# Mutations in a minibinder against bacterial ATP synthase subunit delta

The starting design was a 66-residue, three-helix minibinder, modelled with its second helix lying across a largely helical surface of bacterial ATP synthase subunit delta. Everything said here about binding, structures and outcomes alike, was computed rather than measured.

Target sequence: MSSEKIAKRYAKALMSLANGDQALQGRFDEQLAAIEELFQDKEVRKVISSPIVNPDLLKAVFDNVSAQIGASDVLKQFINLLVETRRTAVLPEIAAAFHKLYLTELGQTEATVVTAVALEPKEFEEIQAKVEEMLGKRVILSTQIDKSILGGFVIKIDNNLIDMSLRTKLDNMTKFAVS

Starting binder: SIEDLRRFLRDLPNADPNPAGIRRTARRLRRIVAGVILEVLEEDIREGDDDELIRRDIRVLRRILA

This is the structural model for those sequences.
Amino acid sequence: MSSEKIAKRYAKALMSLANGDQALQGRFDEQLAAIEELFQDKEVRKVISSPIVNPDLLKAVFDNVSAQIGASDVLKQFINLLVETRRTAVLPEIAAAFHKLYLTELGQTEATVVTAVALEPKEFEEIQAKVEEMLGKRVILSTQIDKSILGGFVIKIDNNLIDMSLRTKLDNMTKFAVS
Amino acid sequence: SIEDLRRFLRDLPNADPNPAGIRRTARRLRRIVAGVILEVLEEDIREGDDDELIRRDIRVLRRILA
Repeated sequence: MSSEKIAKRYAKALMSLANGDQALQGRFDEQLAAIEELFQDKEVRKVISSPIVNPDLLKAVFDNVSAQIGASDVLKQFINLLVETRRTAVLPEIAAAFHKLYLTELGQTEATVVTAVALEPKEFEEIQAKVEEMLGKRVILSTQIDKSILGGFVIKIDNNLIDMSLRTKLDNMTKFAVS
Repeated sequence: SIEDLRRFLRDLPNADPNPAGIRRTARRLRRIVAGVILEVLEEDIREGDDDELIRRDIRVLRRILA
């Protein structure tokens, strides 16, 4: 199993612990982002990922981090259990997986529109509106230029690629958006 | 389980505020959190996505809950 797969399981568990409370989900997402930012330092990552670091010392470190960010009691216990299972090195992947779950709870998703030429601001707004209509949710849209594509545009959503010529896009929306 | 978490939250206002009570409350919450993590990990094993990494984590969590 890859570290990504186990990170998704821990993120799912944390989402379950929020018990449908979107305010608490938002706090978890924010607190995990703060922890991830702290561990961008290579020396910090090297220490917390080392198998020879004393687990009691590592627990004390994360207890202090939890206190500094004001982590909820649930998140504090979750992090302490990551120390016990020796999964603290997976925290960045857990934070990323939790963020994706959180956006899903908000009815949002991230997507990239790929075009042959740069989009004008009006064209970007039009494409964003169409993608949101097609998916039935809000979209955090970014752009990418790839001159090798044929006319129209391509939408990347996570690991999926959706090829949408303008004419075919309207006809194909019922195949993807209507369930 | 999530029901255990809801019960814990209902009981929390009645918890002893002294140091021993605080430790008891923290240990109870730790067991609840460990239980939820264990449930999620065990569900994935049942669905055929097992490996040694996940089984190791399950063993640690079961020891905590023992």

On binder helix 2, Leu29, Val33, Val36 and Ile37 covered a hydrophobic patch that included target Tyr10, Leu17, Val74, Phe78 and Leu81. Further along, binder Glu43 paired with target Lys12, and binder Asp44 and Asp49 with target Arg9. Helix 1 met the target around Ser16 and Asn19, while helix 3 used Asp57 to engage target Tyr10 and Arg87.

Each design was made from the baseline, meaning the best design up to that point. Mutations always refer to the binder.

## Design 1: p.Leu61Trp

The p.Leu61Trp design scored below the starting baseline. In helix 3, leucine had rested against target Thr85. Tryptophan also reached target Leu81 and hydrogen-bonded to Tyr10, but binder Ile37 lost touch with target Ala13 and Leu81. The bulky ring may have made its contacts at the expense of helix 2.

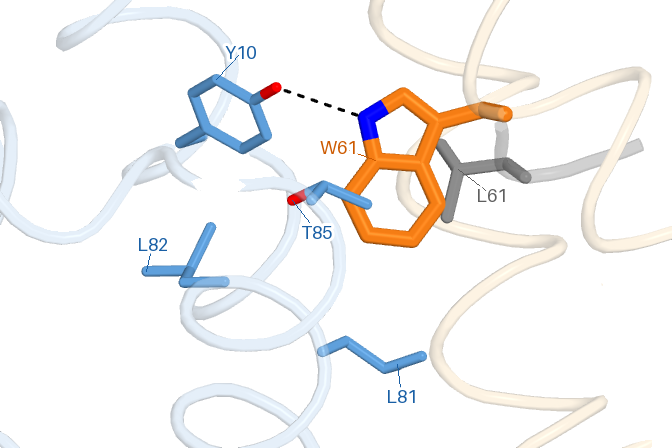
The p.Leu61Trp site, with the old side chain in gray, the new one in orange, and target Tyr10, Leu81, Leu82 and Thr85 in blue. These views use one predicted model apiece and draw its polar contacts as dashes; the text follows the consensus of the predictions, so the two can differ.

## Design 2: p.Arg30Glu/p.Ala34Ile

Together, p.Arg30Glu/p.Ala34Ile were predicted to be damaging. Both original helix 2 residues had contacted target Leu81, and the arginine had formed a salt bridge with target Glu84. The mutant could not be placed reliably, so its contacts are unknown. Charge repulsion from glutamate and crowding from isoleucine are both plausible.

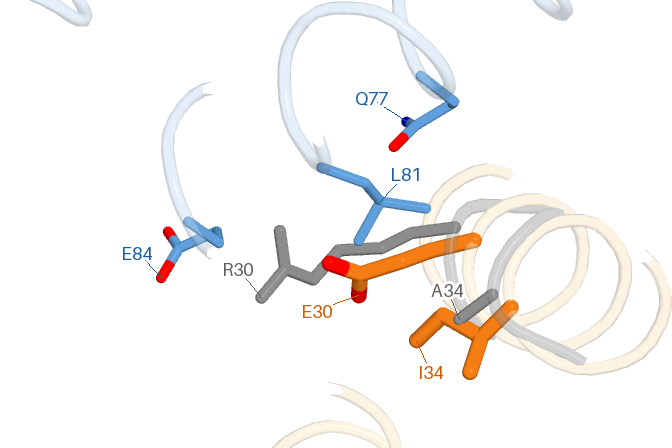
Mutations p.Arg30Glu/p.Ala34Ile beside target Gln77, Leu81 and Glu84.

## Design 3: p.Glu43Asp/p.Asp44Leu

With p.Glu43Asp/p.Asp44Leu, the design was less likely to bind, by the model. Late in helix 2, the shorter Asp43 no longer paired with target Lys12. Leu44 touched target Met1 and Arg9 but could not keep the salt bridge to Arg9, which binder Glu47 took up. Either substitution could have caused the decline.

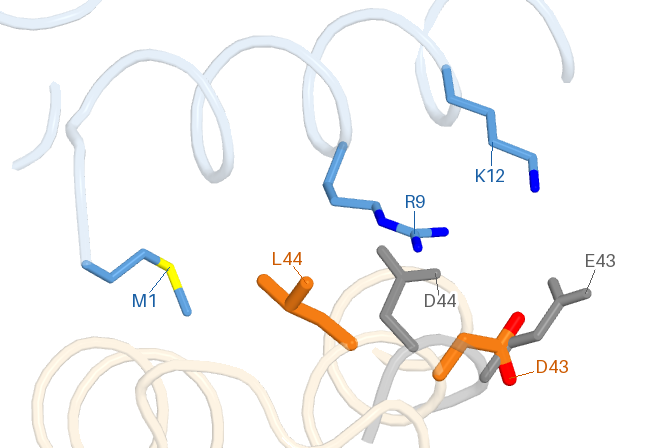
Mutations p.Glu43Asp/p.Asp44Leu with target Met1, Arg9 and Lys12.

## Design 4: p.Arg30Tyr/p.Leu53Met

The combination p.Arg30Tyr/p.Leu53Met scored above the baseline and replaced it. Binder Tyr30 gave up the salt bridge to target Glu84 but lay against Asn80 as well as Gln77 and Leu81. In helix 3, Met53 kept the backbone hydrogen bond to target Arg87 and added side-chain contact with Ser2, Ser3, Ile6 and Arg87. A broad ring and a longer, flexible chain probably covered the surface better, though their contributions were not separated.

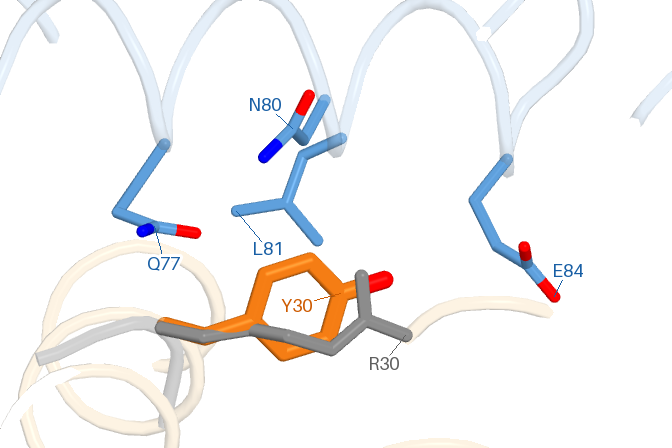
Mutation p.Arg30Tyr among target Gln77, Asn80, Leu81 and Glu84.

## Design 5: p.Asp44Ala

Next, p.Asp44Ala was predicted to be advantageous and was carried forward. Alanine still touched target Arg9, and binder Glu47 formed a salt bridge in place of the aspartate's. With other acids nearby, that charge was probably dispensable, and alanine generally suits a helix better. The Glu47 pairing had also appeared in design 3, so it did not guarantee a gain.

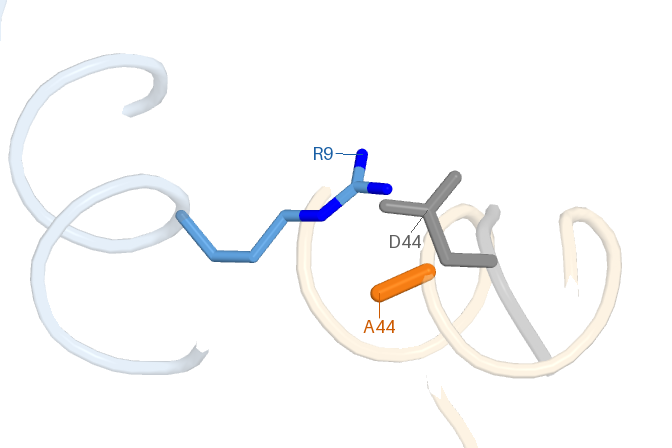
Mutation p.Asp44Ala next to target Arg9.

## Design 6: p.Arg56His

The p.Arg56His design scored about level with the baseline and was not kept. In helix 3, arginine had hydrogen-bonded to the backbone of target Thr85 while sitting near the similarly charged Arg87. Histidine only grazed both. Losing a bond and easing a repulsion may have cancelled out.

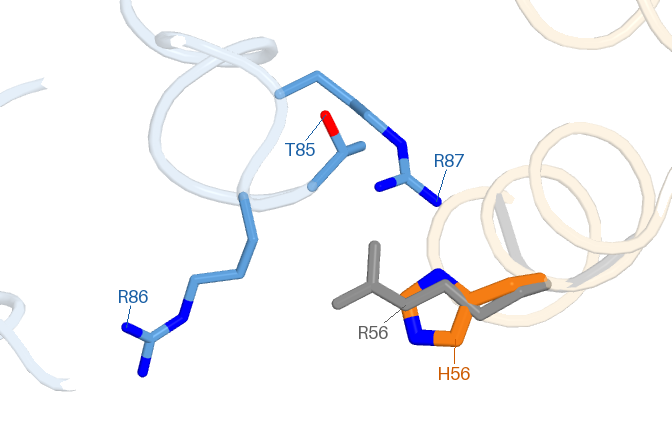
Mutation p.Arg56His with target Thr85, Arg86 and Arg87.

## Design 7: p.Leu9Gln

By the model, p.Leu9Gln made the design more likely to bind, and it joined the baseline. Neither leucine nor the more polar glutamine made consistent contact with the target from this helix 1 position, so the contacts do not explain the gain.

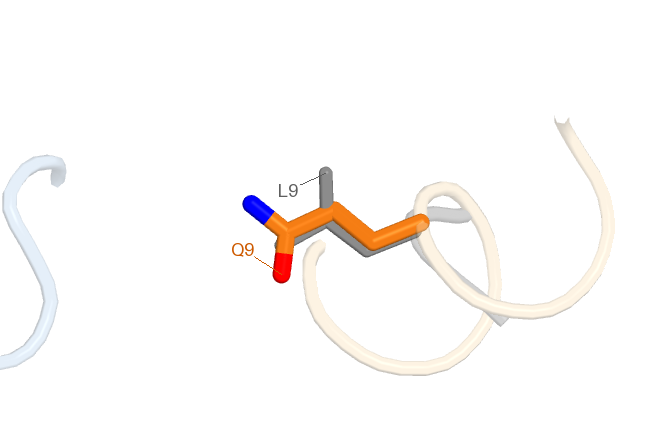
Mutation p.Leu9Gln, with no target residue near enough to draw.

## Design 8: p.Leu29Asn/p.Tyr30Leu

The pair p.Leu29Asn/p.Tyr30Leu scored far below the baseline. Binder Leu29 had nestled against target Asp73, Val74 and Gln77, whereas asparagine merely brushed Asp73 and Gln77. Binder Leu30 did not reach target Asn80, and helix 1 lost its contacts with target Ser16 and Asn19. Less coverage at this end of helix 2 may have loosened the neighbouring helix too, but neither mutation can be blamed alone.

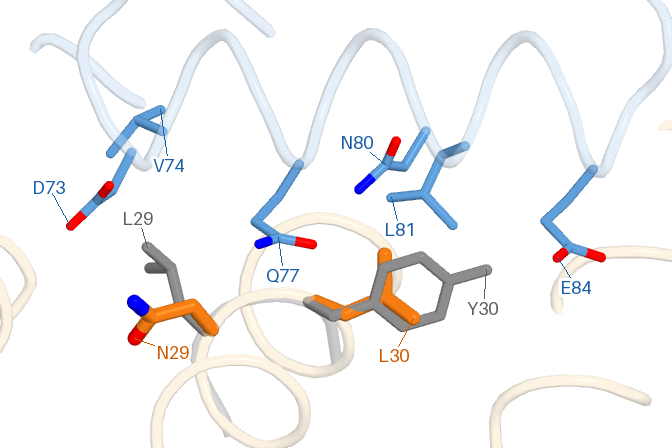
Mutations p.Leu29Asn/p.Tyr30Leu facing target Asp73, Val74, Gln77, Asn80, Leu81 and Glu84.

## Design 9: p.Arg56His

Repeated on the baseline that now carried Gln9, p.Arg56His was again predicted to be tolerated and again left out. The hydrogen bond to target Thr85 disappeared, leaving only a glancing contact with Arg87. That fitted the same possible trade between bonding and repulsion.

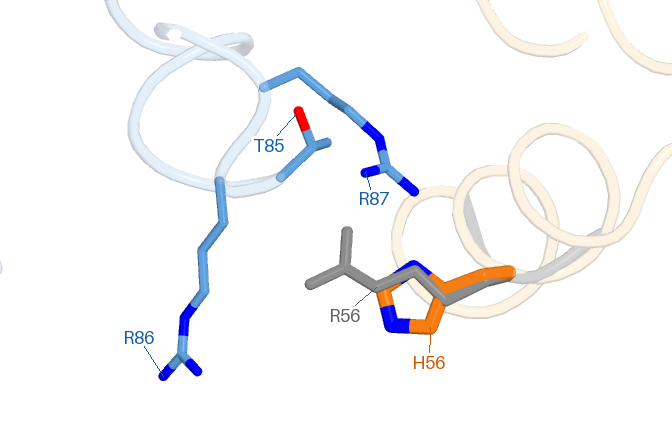
Target Thr85, Arg86 and Arg87 around p.Arg56His.

## Design 10: p.Leu29Tyr

On its own, p.Leu29Tyr was predicted to be damaging. Tyrosine stayed against target Asp73 and Val74 but lost leucine's contact with Gln77. A branched aliphatic side chain seemed to fit here better than a long, flat aromatic one.

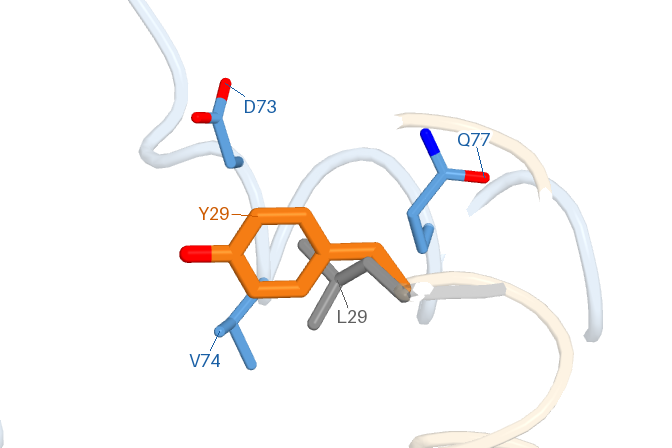
Mutation p.Leu29Tyr beside target Asp73, Val74 and Gln77.

## Design 11: p.Asp49Glu

With p.Asp49Glu, the design was about as likely to bind, by the model, and the baseline stood. Either acid formed a salt bridge to target Arg9 from the loop between binder helices 2 and 3. The loop presumably had enough freedom to accommodate the extra methylene.

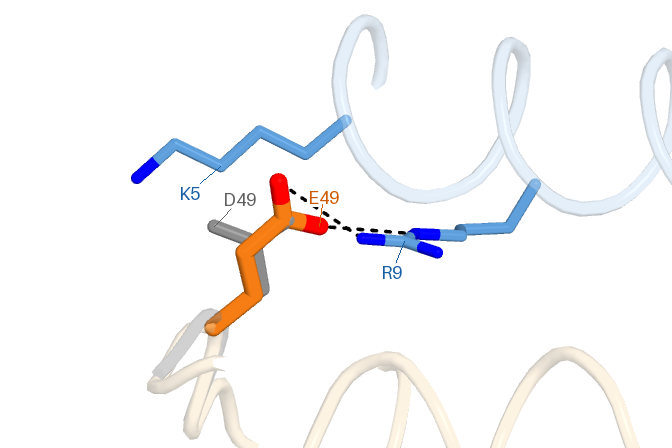
Mutation p.Asp49Glu near target Lys5 and Arg9.

## Design 12: p.Ala44Glu/p.Met53Tyr

The design carrying p.Ala44Glu/p.Met53Tyr scored below the baseline. Binder Glu44 exchanged alanine's contact with target Arg9 for a salt bridge to Lys12, which lost its pairing with binder Glu43. Binder Tyr53 kept target Ile6 and the backbone bond to Arg87, but lacked methionine's close fit against Ser3 and Arg87. New salt bridges from the binder loop to target Lys5 and Arg9 did not compensate. The rigid ring may have fitted poorly, although the glutamate could also have been responsible.

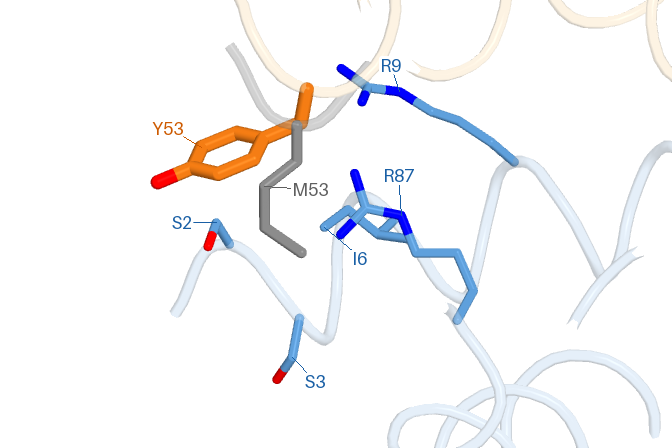
Mutation p.Met53Tyr with target Ser2, Ser3, Ile6, Arg9 and Arg87.

## Design 13: p.Val40Glu

The mutation p.Val40Glu was predicted to be tolerated but was not adopted. Like valine, glutamate lay against target Arg9, Lys12 and Ala13 from helix 2, and it added a salt bridge to Arg9. Meanwhile, binder Glu43 parted from target Lys12 and binder Val33 from target Leu81, so gains and losses may have balanced.

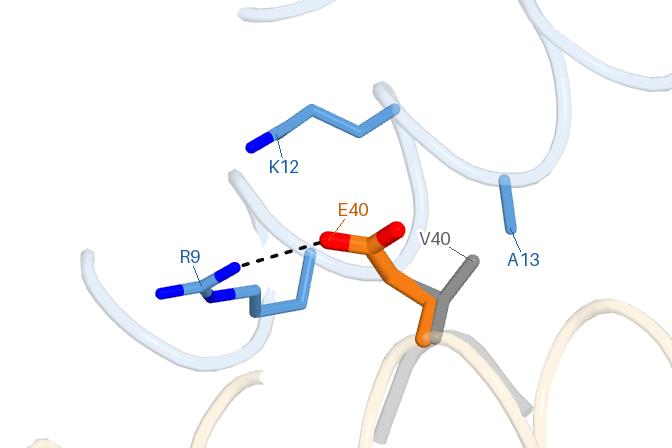
Mutation p.Val40Glu among target Arg9, Lys12 and Ala13.

## Design 14: p.Ile37Gln

After p.Ile37Gln, the design was far less likely to bind, by the model. From the middle of helix 2, glutamine touched the same target residues as isoleucine: Tyr10, Phe78 and Leu81. The likely cost was chemical, since an amide buried among aromatic and aliphatic groups sheds water without finding enough replacement hydrogen bonds.

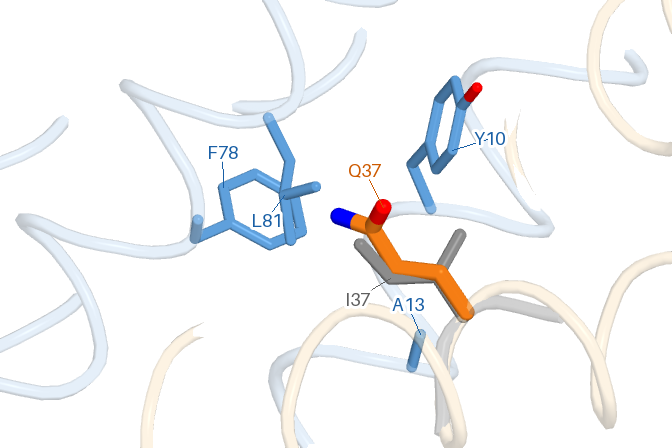
Mutation p.Ile37Gln with target Tyr10, Ala13, Phe78 and Leu81.

## Design 15: p.Ala26Glu/p.Glu47Asp

The p.Ala26Glu/p.Glu47Asp design scored roughly even with the baseline, which stayed in place. Binder position 26 remained peripheral, with alanine skimming target Gln77 and glutamate skimming Lys76 as well. At the far end of helix 2, Asp47 preserved the salt bridge to target Arg9, so the interface changed little.

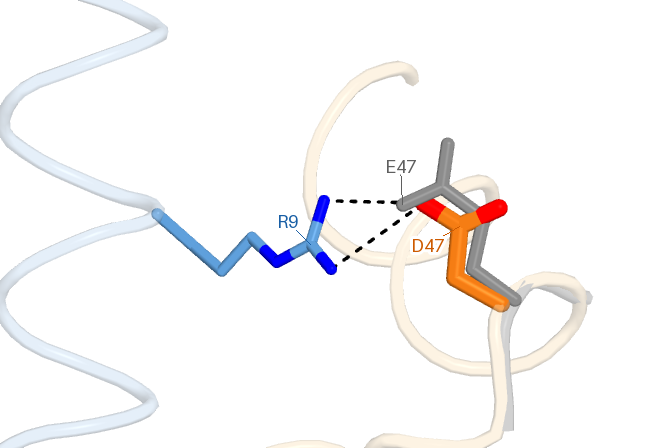
Mutation p.Glu47Asp beside target Arg9.

## Design 16: p.Val36Ile

The conservative p.Val36Ile was predicted to be tolerated, without displacing the baseline. In helix 2, valine had contacted target Ala13 and Leu17, while isoleucine kept only Leu17. The extra carbon apparently found no useful space to fill.

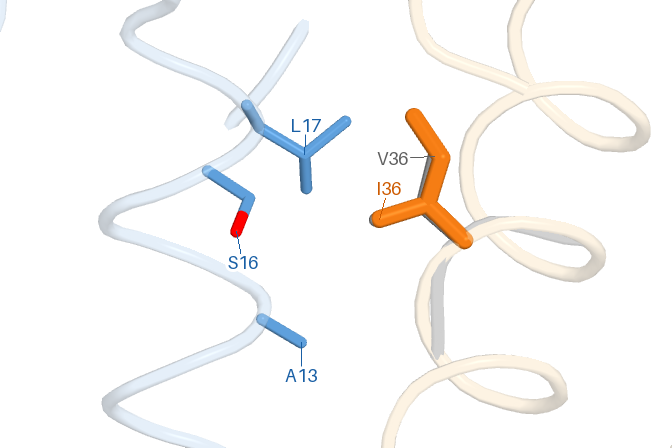
Mutation p.Val36Ile near target Ala13, Ser16 and Leu17.

## The resulting binder and the target's preferences

Design 7, carrying p.Leu9Gln/p.Arg30Tyr/p.Asp44Ala/p.Leu53Met, was the best overall. It scored far above the start, and its interface was predicted with confidence.

Final binder: SIEDLRRFQRDLPNADPNPAGIRRTARRLYRIVAGVILEVLEEAIREGDDDEMIRRDIRVLRRILA

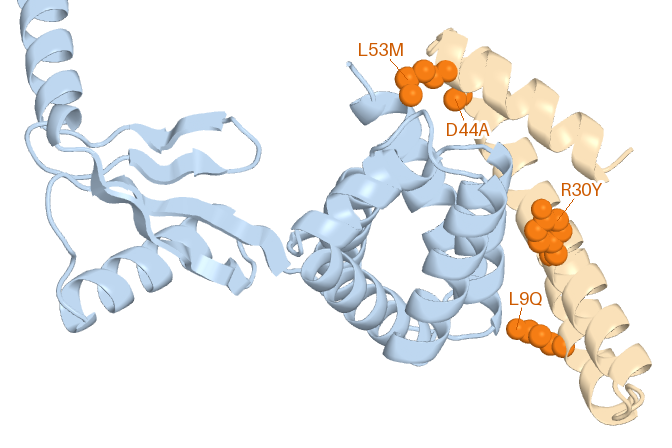
The final complex, with the target in pale blue, the binder in pale orange, and side chains that differ from the start as orange spheres.

The predictions favored an aliphatic stripe on binder helix 2, especially Leu29 against target Val74 and Gln77, and Ile37 against target Tyr10, Phe78 and Leu81. Binder Val33 and valine or isoleucine at 36 covered target Leu17. Binder Tyr30 and Met53 were favored as a pair, along with a small alanine at 44 and, for unexplained reasons, glutamine at 9.

Target Arg9 accepted either aspartate or glutamate at binder positions 47 and 49. Binder Asp57 retained its links to target Tyr10 and Arg87, though it was never varied.

The predictions argued against a polar amide at binder position 37 and large aromatics at 29 or 61. Less certainly, because they came in paired mutations, asparagine at 29, glutamate or leucine at 30 and tyrosine at 53 also looked worth avoiding. Overall, the model appeared to reward a well-fitted hydrophobic surface more than additional salt bridges.